The starting design was an antibody Fv directed at a SiaC family regulatory phosphoprotein domain-containing protein from Bacteroidota. All structures and effects on binding described here were computed, not measured.

Target sequence: MSMKSLIIDSTANSPKILFDPDTSSFEISGESRPENASVFYKPVMDWIKELETFFTEQDMPVNSPFIFKFRFEYFNSTSAKFILDFCKKLGRLHSLGHPIVVHWHYEEDDEDMLEVGQEMSRMSKFPFELVREAVG

Starting design: VH: QVQLVQSGAEVKKPGASVKVSCKASGYISSLKSMHWVRQAPGQGLEWMGRIGQDPSYDKYAPRLQDRVTMTRDTSTSTVYMELSSLRSEDTAVYYCARSGPALFGGTDYWGQGTTVTVSS VL: DVVMTQSPLSLPVTLGQPASISCKSSQSLLNKKNVQLLNWFQQRPGQSPRRLIYEASNRASGVPDRFSGSGSGTDFTLKISRVEAEDVGVYYCMQSVQFPYTFGQGTRLEIK

Co-folded model of the target and the binder:
């Protein structure tokens, strides 16, 4: 076992985190307006640092992509800083040739979330797959 | 740096049309949503509409929708606003503004304004 | 259309003193995601408008911390803790909860 899971249940103000290498599930979903964003996101940022080490230290036999799914309903500006930093780390891994894929989900009537995903992709310097969700 | 540069001032007669351009420089892929806002002399601001990156996101102010058309030319990073059947009440400064996600600094970019004068 | 009503329409202020501008909407500006879609803009003489506040209380990038926004539902306030000479201009609130987007009438801030 070379990567630990990170599982955090959602609350009314904080997203669900499901990073589980055993099931190849990598998802962040829900709303993000935590009272202290740096405290909430610290384990998330620690986990991505471990992923960077994982890819750096060994030839990996895994050829399947690491698909990260972002299914936010809303997030505030303090959360956005951490989400962007996380995506920049994914972009670095992708630029080094690692099999990183991002699916950015947005509801079809939410052009703001679409634009946020486009800016996240641009600032992270690698393409996201923008996944339109039907409403209702 | 993103900069929005608008076409020059126009003088028109009632019943004519005007087409104002708004060219984005610097960051070409930033031609996403673009808003048009006008301001009559000595008056407040009036939102005219938004051209989205997909036609399903286009919106026009209902009181103008029969006379206004907004288009884009991605090859030149330019958005156009055309207002037809001009009236003296359409005399105003017309602004384009880029609606970017506020979460990444909240900076709007506004064109310098285009004065349109409608007179007999 | 959502009607936005500002008060006062004219606001003379002594340099260094606080200023407060009220904006009232004809209906709630809270969207389905519990976000207050109220914006404040500043237009200095001869310039294009500039966003100061989004989502009722968040300062846009580069906006000095002497500007603050507050309020919810239908009642919103822009405050300037200490007015400076460069704050002269017209201030507009704007709702972005439903189309068409609508502005208040504007509040002209002047140094007396």
């Amino acid at each position: 076992m070379s990567m630990k899971s990170l599982i955090i249940d959602s609350t009314a103000n904080s997203p669900k985190i499901l990073f589980d290498p055993d099931t190849s599930s990598f998802e962040i979903s829900g709303e993000s307006r935590p009272e202290n964003a740096s405290v909430f996101y610290k384990p998330v940022m620690d986990w991505i640092k471990e992923l960077e080490t994982f890819f750096t230290e060994q030839d990996m036999p895994v050829n399947s992509p690491f698909i990260f799914k972002f299914r936010f309903e809303y997030f505030n500006s303090t959360s956005a800083k951490f989400i962007l930093d996380f995506c920049k780390k994914l972009g670095r891994l992708h630029s080094l040739g690692h099999p990183i894929v991002v699916h950015w989900h947005y509801e079809e009537d939410d052009e703001d979330m679409l634009e946020v995903g486009q800016e996240m992709s641009r600032m992270s310097k690698f393409p996201f797959e923008l996944v339109r969700e039907a409403v209702g | 740096q993103v900069q929005l540069v608008q076409s020059g001032a126009e003088v028109k007669k009632p019943g004519a049309s005007v087409k104002v351009s708004c060219k984005a420089s610097g960051y070409i892929s930033s031609l996403k949503s673009m808003h048009w806002v006008r301001q009559a002399p000595g008056q407040g601001l009036e939102w005219m509409g938004r051209i989205g990156q997909d036609p399903s996101y286009d919106k026009y102010a209902p009181r103008l929708q029969d006379r206004v058309t907004m288009t884009r030319d991605t090859s030149t990073s330019t958005v156009y606003m055309e207002l037809s059947s001009l009236r003296s009440e359409d005399t105003a400064v017309y602004y384009c503004a880029r609606s970017g996600p506020a979460l990444f600094g909240g900076t709007d970019y506004w064109g310098q304004g285009t004065t349109v004068t409608v007179s007999s | 259309d959502v009607v936005m009503t500002q008060s006062p329409l004219s606001l003379p202020v002594t340099l260094g003193q606080p200023a407060s501008i009220s904006c009232k909407s004809s209906q709630s500006l809270l969207n389905k995601k519990n976000v207050q879609l109220l914006n404040w803009f500043q237009q200095r003489p001869g310039q294009s408008p500039r966003r100061l506040i989004y989502e009722a209380s968040n300062r846009a990038s580069g906006v000095p911390d002497r500007f603050s926004g507050s309020g919810s539902g239908t009642d919103f306030t822009l405050k300037i803790s200490r007015v400076e000479a460069e704050d002269v201009g017209v201030y507009y609130c704007m709702q972005s909860v439903q189309f068409p987007y609508t502005f208040g009438q504007g509040t002209r801030l002047e140094i007396k």

Antibody residues carry the prefix H: (heavy) or L: (light), and target residues have none. Numbering is sequential along each chain.

The heavy chain lay along an acidic target helix. H:Arg50 and H:Lys32 formed salt bridges with Glu111 and Glu119, respectively, while H:Ser33 and H:Gln53 supplied hydrogen bonds. CDR-H3 covered a hydrophobic patch around Phe75, Val116 and Met120, and the light chain met the loops bearing Arg33, Tyr74 and Asp110.

## Mutant 1

H:glutamine 53 to phenylalanine replaced a CDR-H2 residue that rested on Leu114 and hydrogen-bonded to Gln118 and, through its backbone, Glu111. With this substitution, affinity was predicted to fall sharply. The antibody could no longer be placed reliably. A bulky ring unable to hydrogen-bond probably suited this polar site poorly.

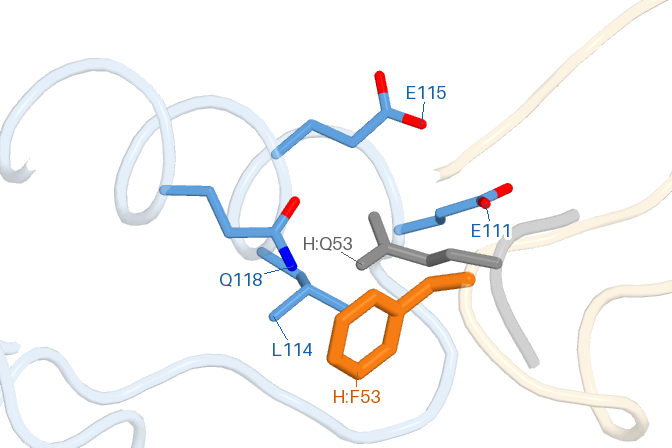
H:glutamine 53 to phenylalanine (old side chain gray, new orange), with target residues Glu111, Leu114, Glu115 and Gln118 in blue. In every panel, a dashed line is a polar contact in that particular model; some don't hold up in repeat predictions, and the text doesn't count them.

## Mutant 2

H:lysine 32 to tyrosine was paired with L:asparagine 34 to glycine. The CDR-H1 lysine had bridged to Glu119 and touched Glu115 and Gln118, while the CDR-L1 asparagine grazed Arg33. Relative to the template (the best design so far), the pair reduced predicted binding. Tyrosine made a hydrogen bond to Glu119 in place of the salt bridge, glycine made no lasting contact, and L:Glu55 lost its bond to Tyr74. Losing the charge may have hurt, but neither substitution was tested alone.

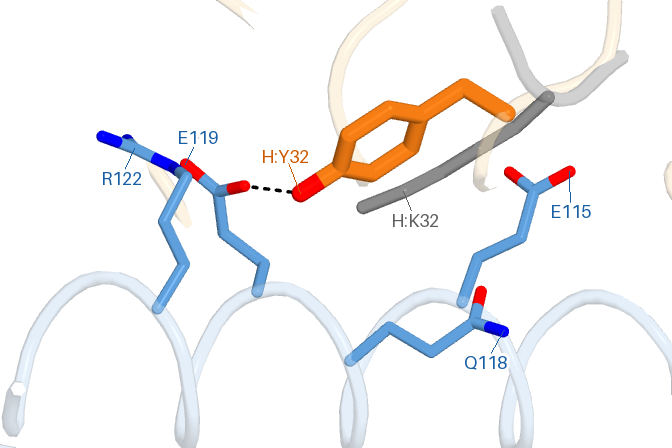
H:lysine 32 to tyrosine, beside Glu115, Gln118, Glu119 and Arg122.

## Mutant 3

H:tyrosine 57 to leucine removed a CDR-H2 side chain that lay against Glu111 and Leu114 and hydrogen-bonded to the Glu108 backbone. The computed effect on binding was strongly unfavorable. Leucine kept only the Glu111 contact, and CDR-H3 lost some packing. The shorter side chain, lacking a hydroxyl, probably could not hold the Glu108 loop.

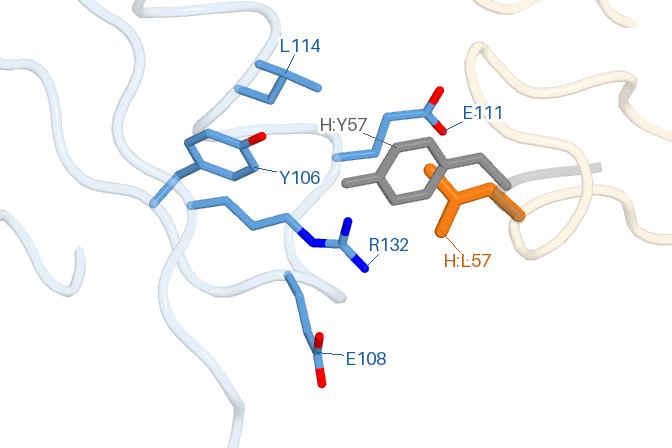
H:tyrosine 57 to leucine, near Glu108, Glu111 and Leu114.

## Mutant 4

H:isoleucine 28 to leucine altered a CDR-H1 residue with no stable target contact. In short, binding was expected to stay about the same. Leucine also stayed clear of the target, which probably explained the tolerance, although H:Phe104 lost contact with Leu84.

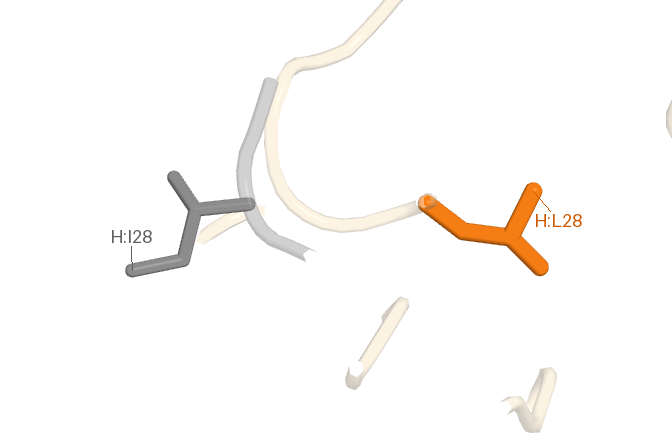
H:isoleucine 28 to leucine, with the old binder overlaid on the new pose and no target residue nearby.

## Mutant 5

L:leucine 37 to alanine shortened a CDR-L1 side chain that did not consistently touch the target. Affinity was predicted to increase, and this mutant became the template. Alanine did not engage the target either. Elsewhere, H:Tyr57 gained packing against Glu108 and L:Lys33 lost its bond to the Glu73 backbone. These contacts did not clearly explain the gain.

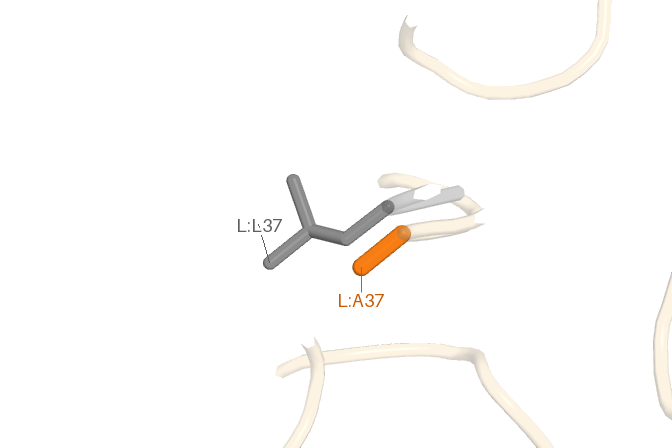
L:leucine 37 to alanine, with no target residue close enough to show.

## Mutant 6

H:serine 33 to aspartate came with L:valine 35 to lysine. The CDR-H1 serine had bonded to Glu115 through both backbone and side chain, and the CDR-L1 valine had leaned on Tyr74. Against the template, the pair greatly reduced modelled binding. No dependable binding pose emerged. Either an acid facing the acidic helix or a charge beside the Tyr74 ring could have been responsible.

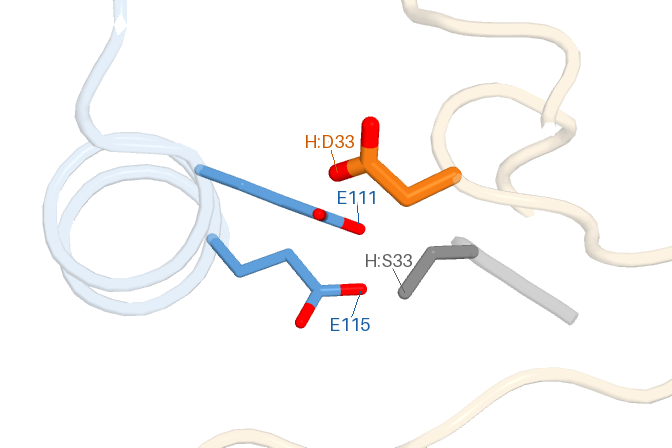
H:serine 33 to aspartate, beside Glu111 and Glu115.

## Mutant 7

H:serine 33 to aspartate was then made alone, again replacing the hydroxyl that bonded to Glu115. Its predicted effect on binding was strongly unfavorable. The aspartate sat near Asp112 and Glu115, suggesting repulsion between like charges. H:Lys32 gained a salt bridge to Asp112 and H:Ser29 a hydrogen bond to Glu119, but CDR-H2 lost its bond to Gln118, its salt bridge to Arg132 and its packing against Glu108.

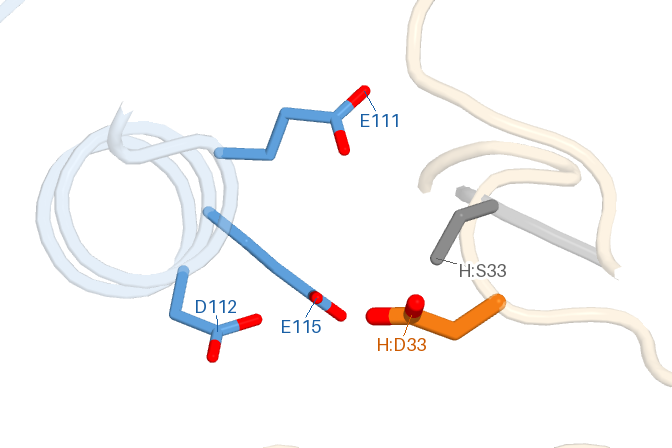
H:serine 33 to aspartate, among Glu111, Asp112 and Glu115.

## Mutant 8

L:lysine 33 to methionine changed a CDR-L1 residue that formed a salt bridge with Asp110, touched Tyr74 and bonded to Arg33 through its backbone. The short version was much worse predicted binding. The complex had no trustworthy arrangement. Methionine is similar in size but neutral, so the charge pair with Asp110 was probably important.

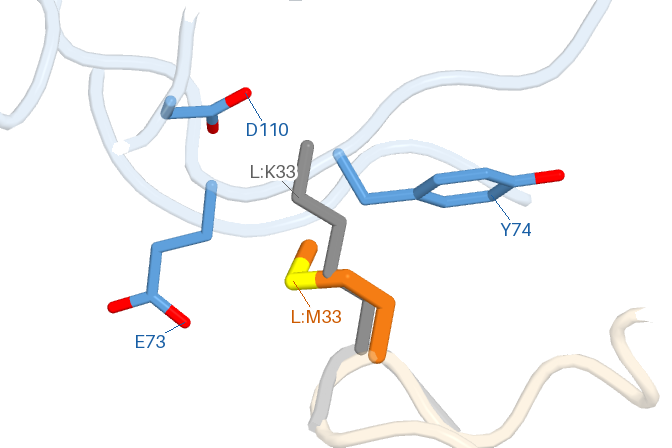
L:lysine 33 to methionine, near Glu73, Tyr74 and Asp110.

## Mutant 9

H:serine 56 to histidine enlarged a CDR-H2 residue that only brushed Arg132. With histidine, affinity was expected to stay put, and the template was retained. The new residue lay against Glu108 and bonded to its backbone, while H:Phe104 lost contact with Val116. Gain and loss may have cancelled.

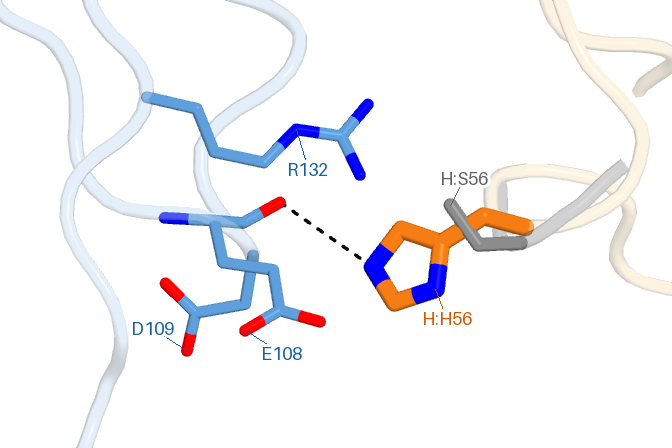
H:serine 56 to histidine, beside Glu108, Asp109 and Arg132.

## Mutant 10

H:tyrosine 57 to lysine replaced a residue that, in this template, bonded to the Glu108 backbone and contacted Glu108, Asp109 and Glu111. The variant reduced predicted binding. Lysine only skimmed those three acids. As with leucine, the hydrogen bond disappeared, suggesting that a complementary charge could not replace the ring and hydroxyl.

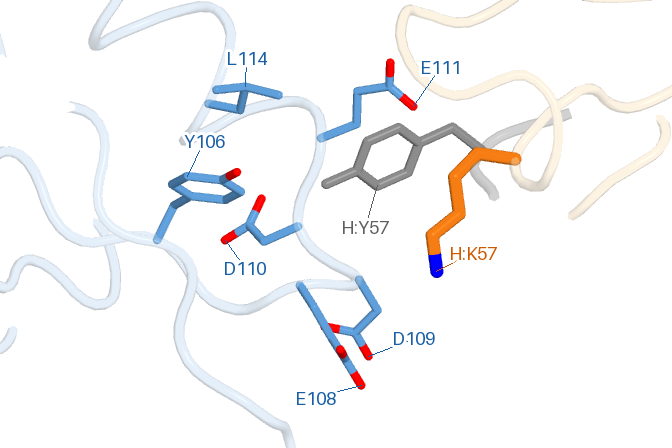
H:tyrosine 57 to lysine, near Glu108, Asp109 and Glu111.

## Mutant 11

H:leucine 31 to aspartate was combined with H:leucine 103 to tyrosine. The former leucine, in CDR-H1, had no lasting contact, while the latter, in CDR-H3, touched Phe75, Asn76 and Val116. The computed effect on binding was favorable, and both substitutions entered the template. Aspartate stayed off the target, and tyrosine retained Phe75 and Val116. H:Lys32 gained contact with Gln118, and L:Tyr54 bonded to Ser77. These additions may have helped, but neither substitution could be credited alone.

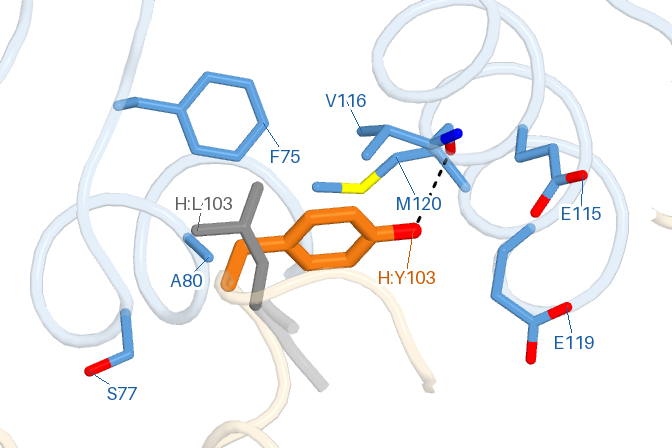
H:leucine 103 to tyrosine, near Phe75, Ser77 and Val116.

## Mutant 12

H:tyrosine 103 to tryptophan and H:phenylalanine 104 to tryptophan enlarged two CDR-H3 rings. The first had touched Phe75 and Val116, the second Glu119 and Met123. In brief, no real change in binding was predicted, and neither was kept. H:Trp103 additionally reached Ala80, Glu119 and Met120, but H:Trp104 merely grazed Glu119. H:Tyr27 gained a bond to Arg122, and the Ser77 bond disappeared. One ring's extra packing may have offset the other's loss.

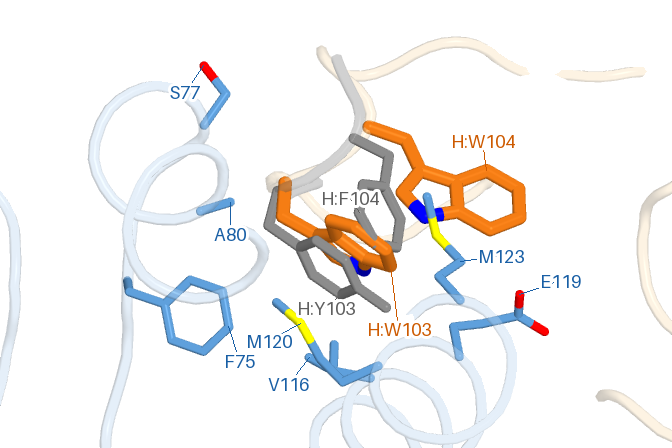
H:tyrosine 103 to tryptophan and H:phenylalanine 104 to tryptophan, with Phe75, Val116, Glu119, Met120 and Met123.

## Mutant 13

H:tyrosine 27 to glutamate replaced a CDR-H1 ring resting on Arg122. Affinity was predicted to hold steady, so the template stood. Glutamate made no stable contact, H:Lys32 regained its salt bridge to Glu119, and the Ser77 bond was lost. The Arg122 contact appeared dispensable.

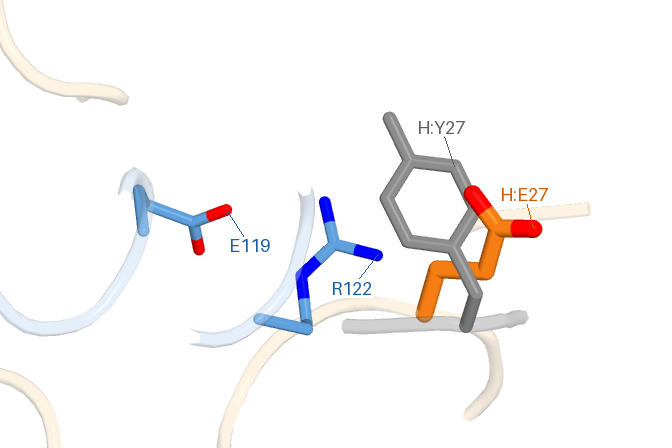
H:tyrosine 27 to glutamate, near Glu119 and Arg122.

## Mutant 14

H:proline 101 to aspartate accompanied L:lysine 32 to leucine. The CDR-H3 proline had sat against Val116, and the CDR-L1 lysine had formed a salt bridge with Asp109. Relative to the template, modelled binding dropped steeply. Aspartate still touched Val116, but leucine lost hold of the target. H:Phe104 traded Glu119 for Leu84, and H:Lys32 left Gln118. Both substitutions made the antibody more negative against an acidic surface, a plausible cause, though their shares were not separated.

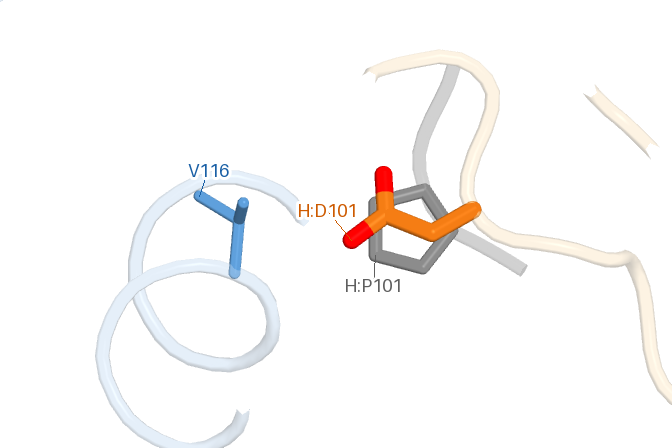
H:proline 101 to aspartate, beside Val116.

## Mutant 15

H:tyrosine 103 to glutamine exchanged the CDR-H3 ring touching Phe75 and Val116 for an amide. The predicted effect on binding was favorable, and the substitution was kept. Glutamine stayed against Phe75 and hydrogen-bonded to its backbone. That bond, which leucine, tyrosine and tryptophan had not made, probably outweighed losing the Val116 contact and the bond from L:Tyr54 to Ser77.

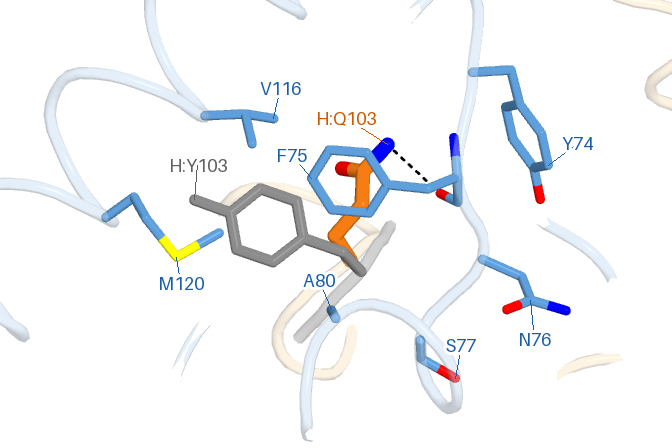
H:tyrosine 103 to glutamine, near Phe75, Asn76, Ser77 and Val116.

## The resulting design

The best design differed from the start by L:leucine 37 to alanine, H:leucine 31 to aspartate and H:leucine 103 to glutamine. Its predicted binding was far better, and its interface was modelled with confidence.

Final design: VH: QVQLVQSGAEVKKPGASVKVSCKASGYISSDKSMHWVRQAPGQGLEWMGRIGQDPSYDKYAPRLQDRVTMTRDTSTSTVYMELSSLRSEDTAVYYCARSGPAQFGGTDYWGQGTTVTVSS VL: DVVMTQSPLSLPVTLGQPASISCKSSQSLLNKKNVQALNWFQQRPGQSPRRLIYEASNRASGVPDRFSGSGSGTDFTLKISRVEAEDVGVYYCMQSVQFPYTFGQGTRLEIK

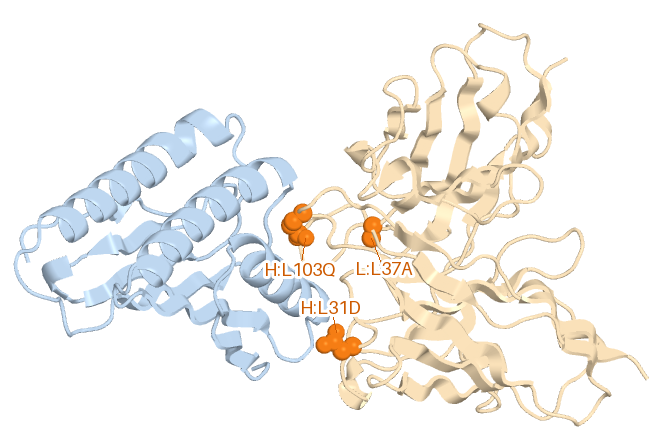
The final complex, with the target pale blue, the binder pale orange and side chains differing from the start as orange spheres.

The predictions favored positive charges opposite the target's acidic stretch, with L:Lys32 at Asp109, L:Lys33 at Asp110 and H:Arg50 at Glu111, although only L:Lys33 was tested alone. They also favored well-fitted hydrogen-bonding side chains: a small serine at H:33 for Glu115, glutamine at H:53 for Glu115 and Gln118, tyrosine at H:57 for the Glu108 backbone and glutamine at H:103 for the Phe75 backbone. Nonpolar H:Pro101 and H:Phe104 covered Val116, Met120 and Met123, and enlarging both CDR-H3 rings together brought no predicted gain. The predictions argued against placing an acid directly against the acidic helix, removing lysines that paired with target acids, or giving up the side-chain hydrogen bonds at H:53 and H:57.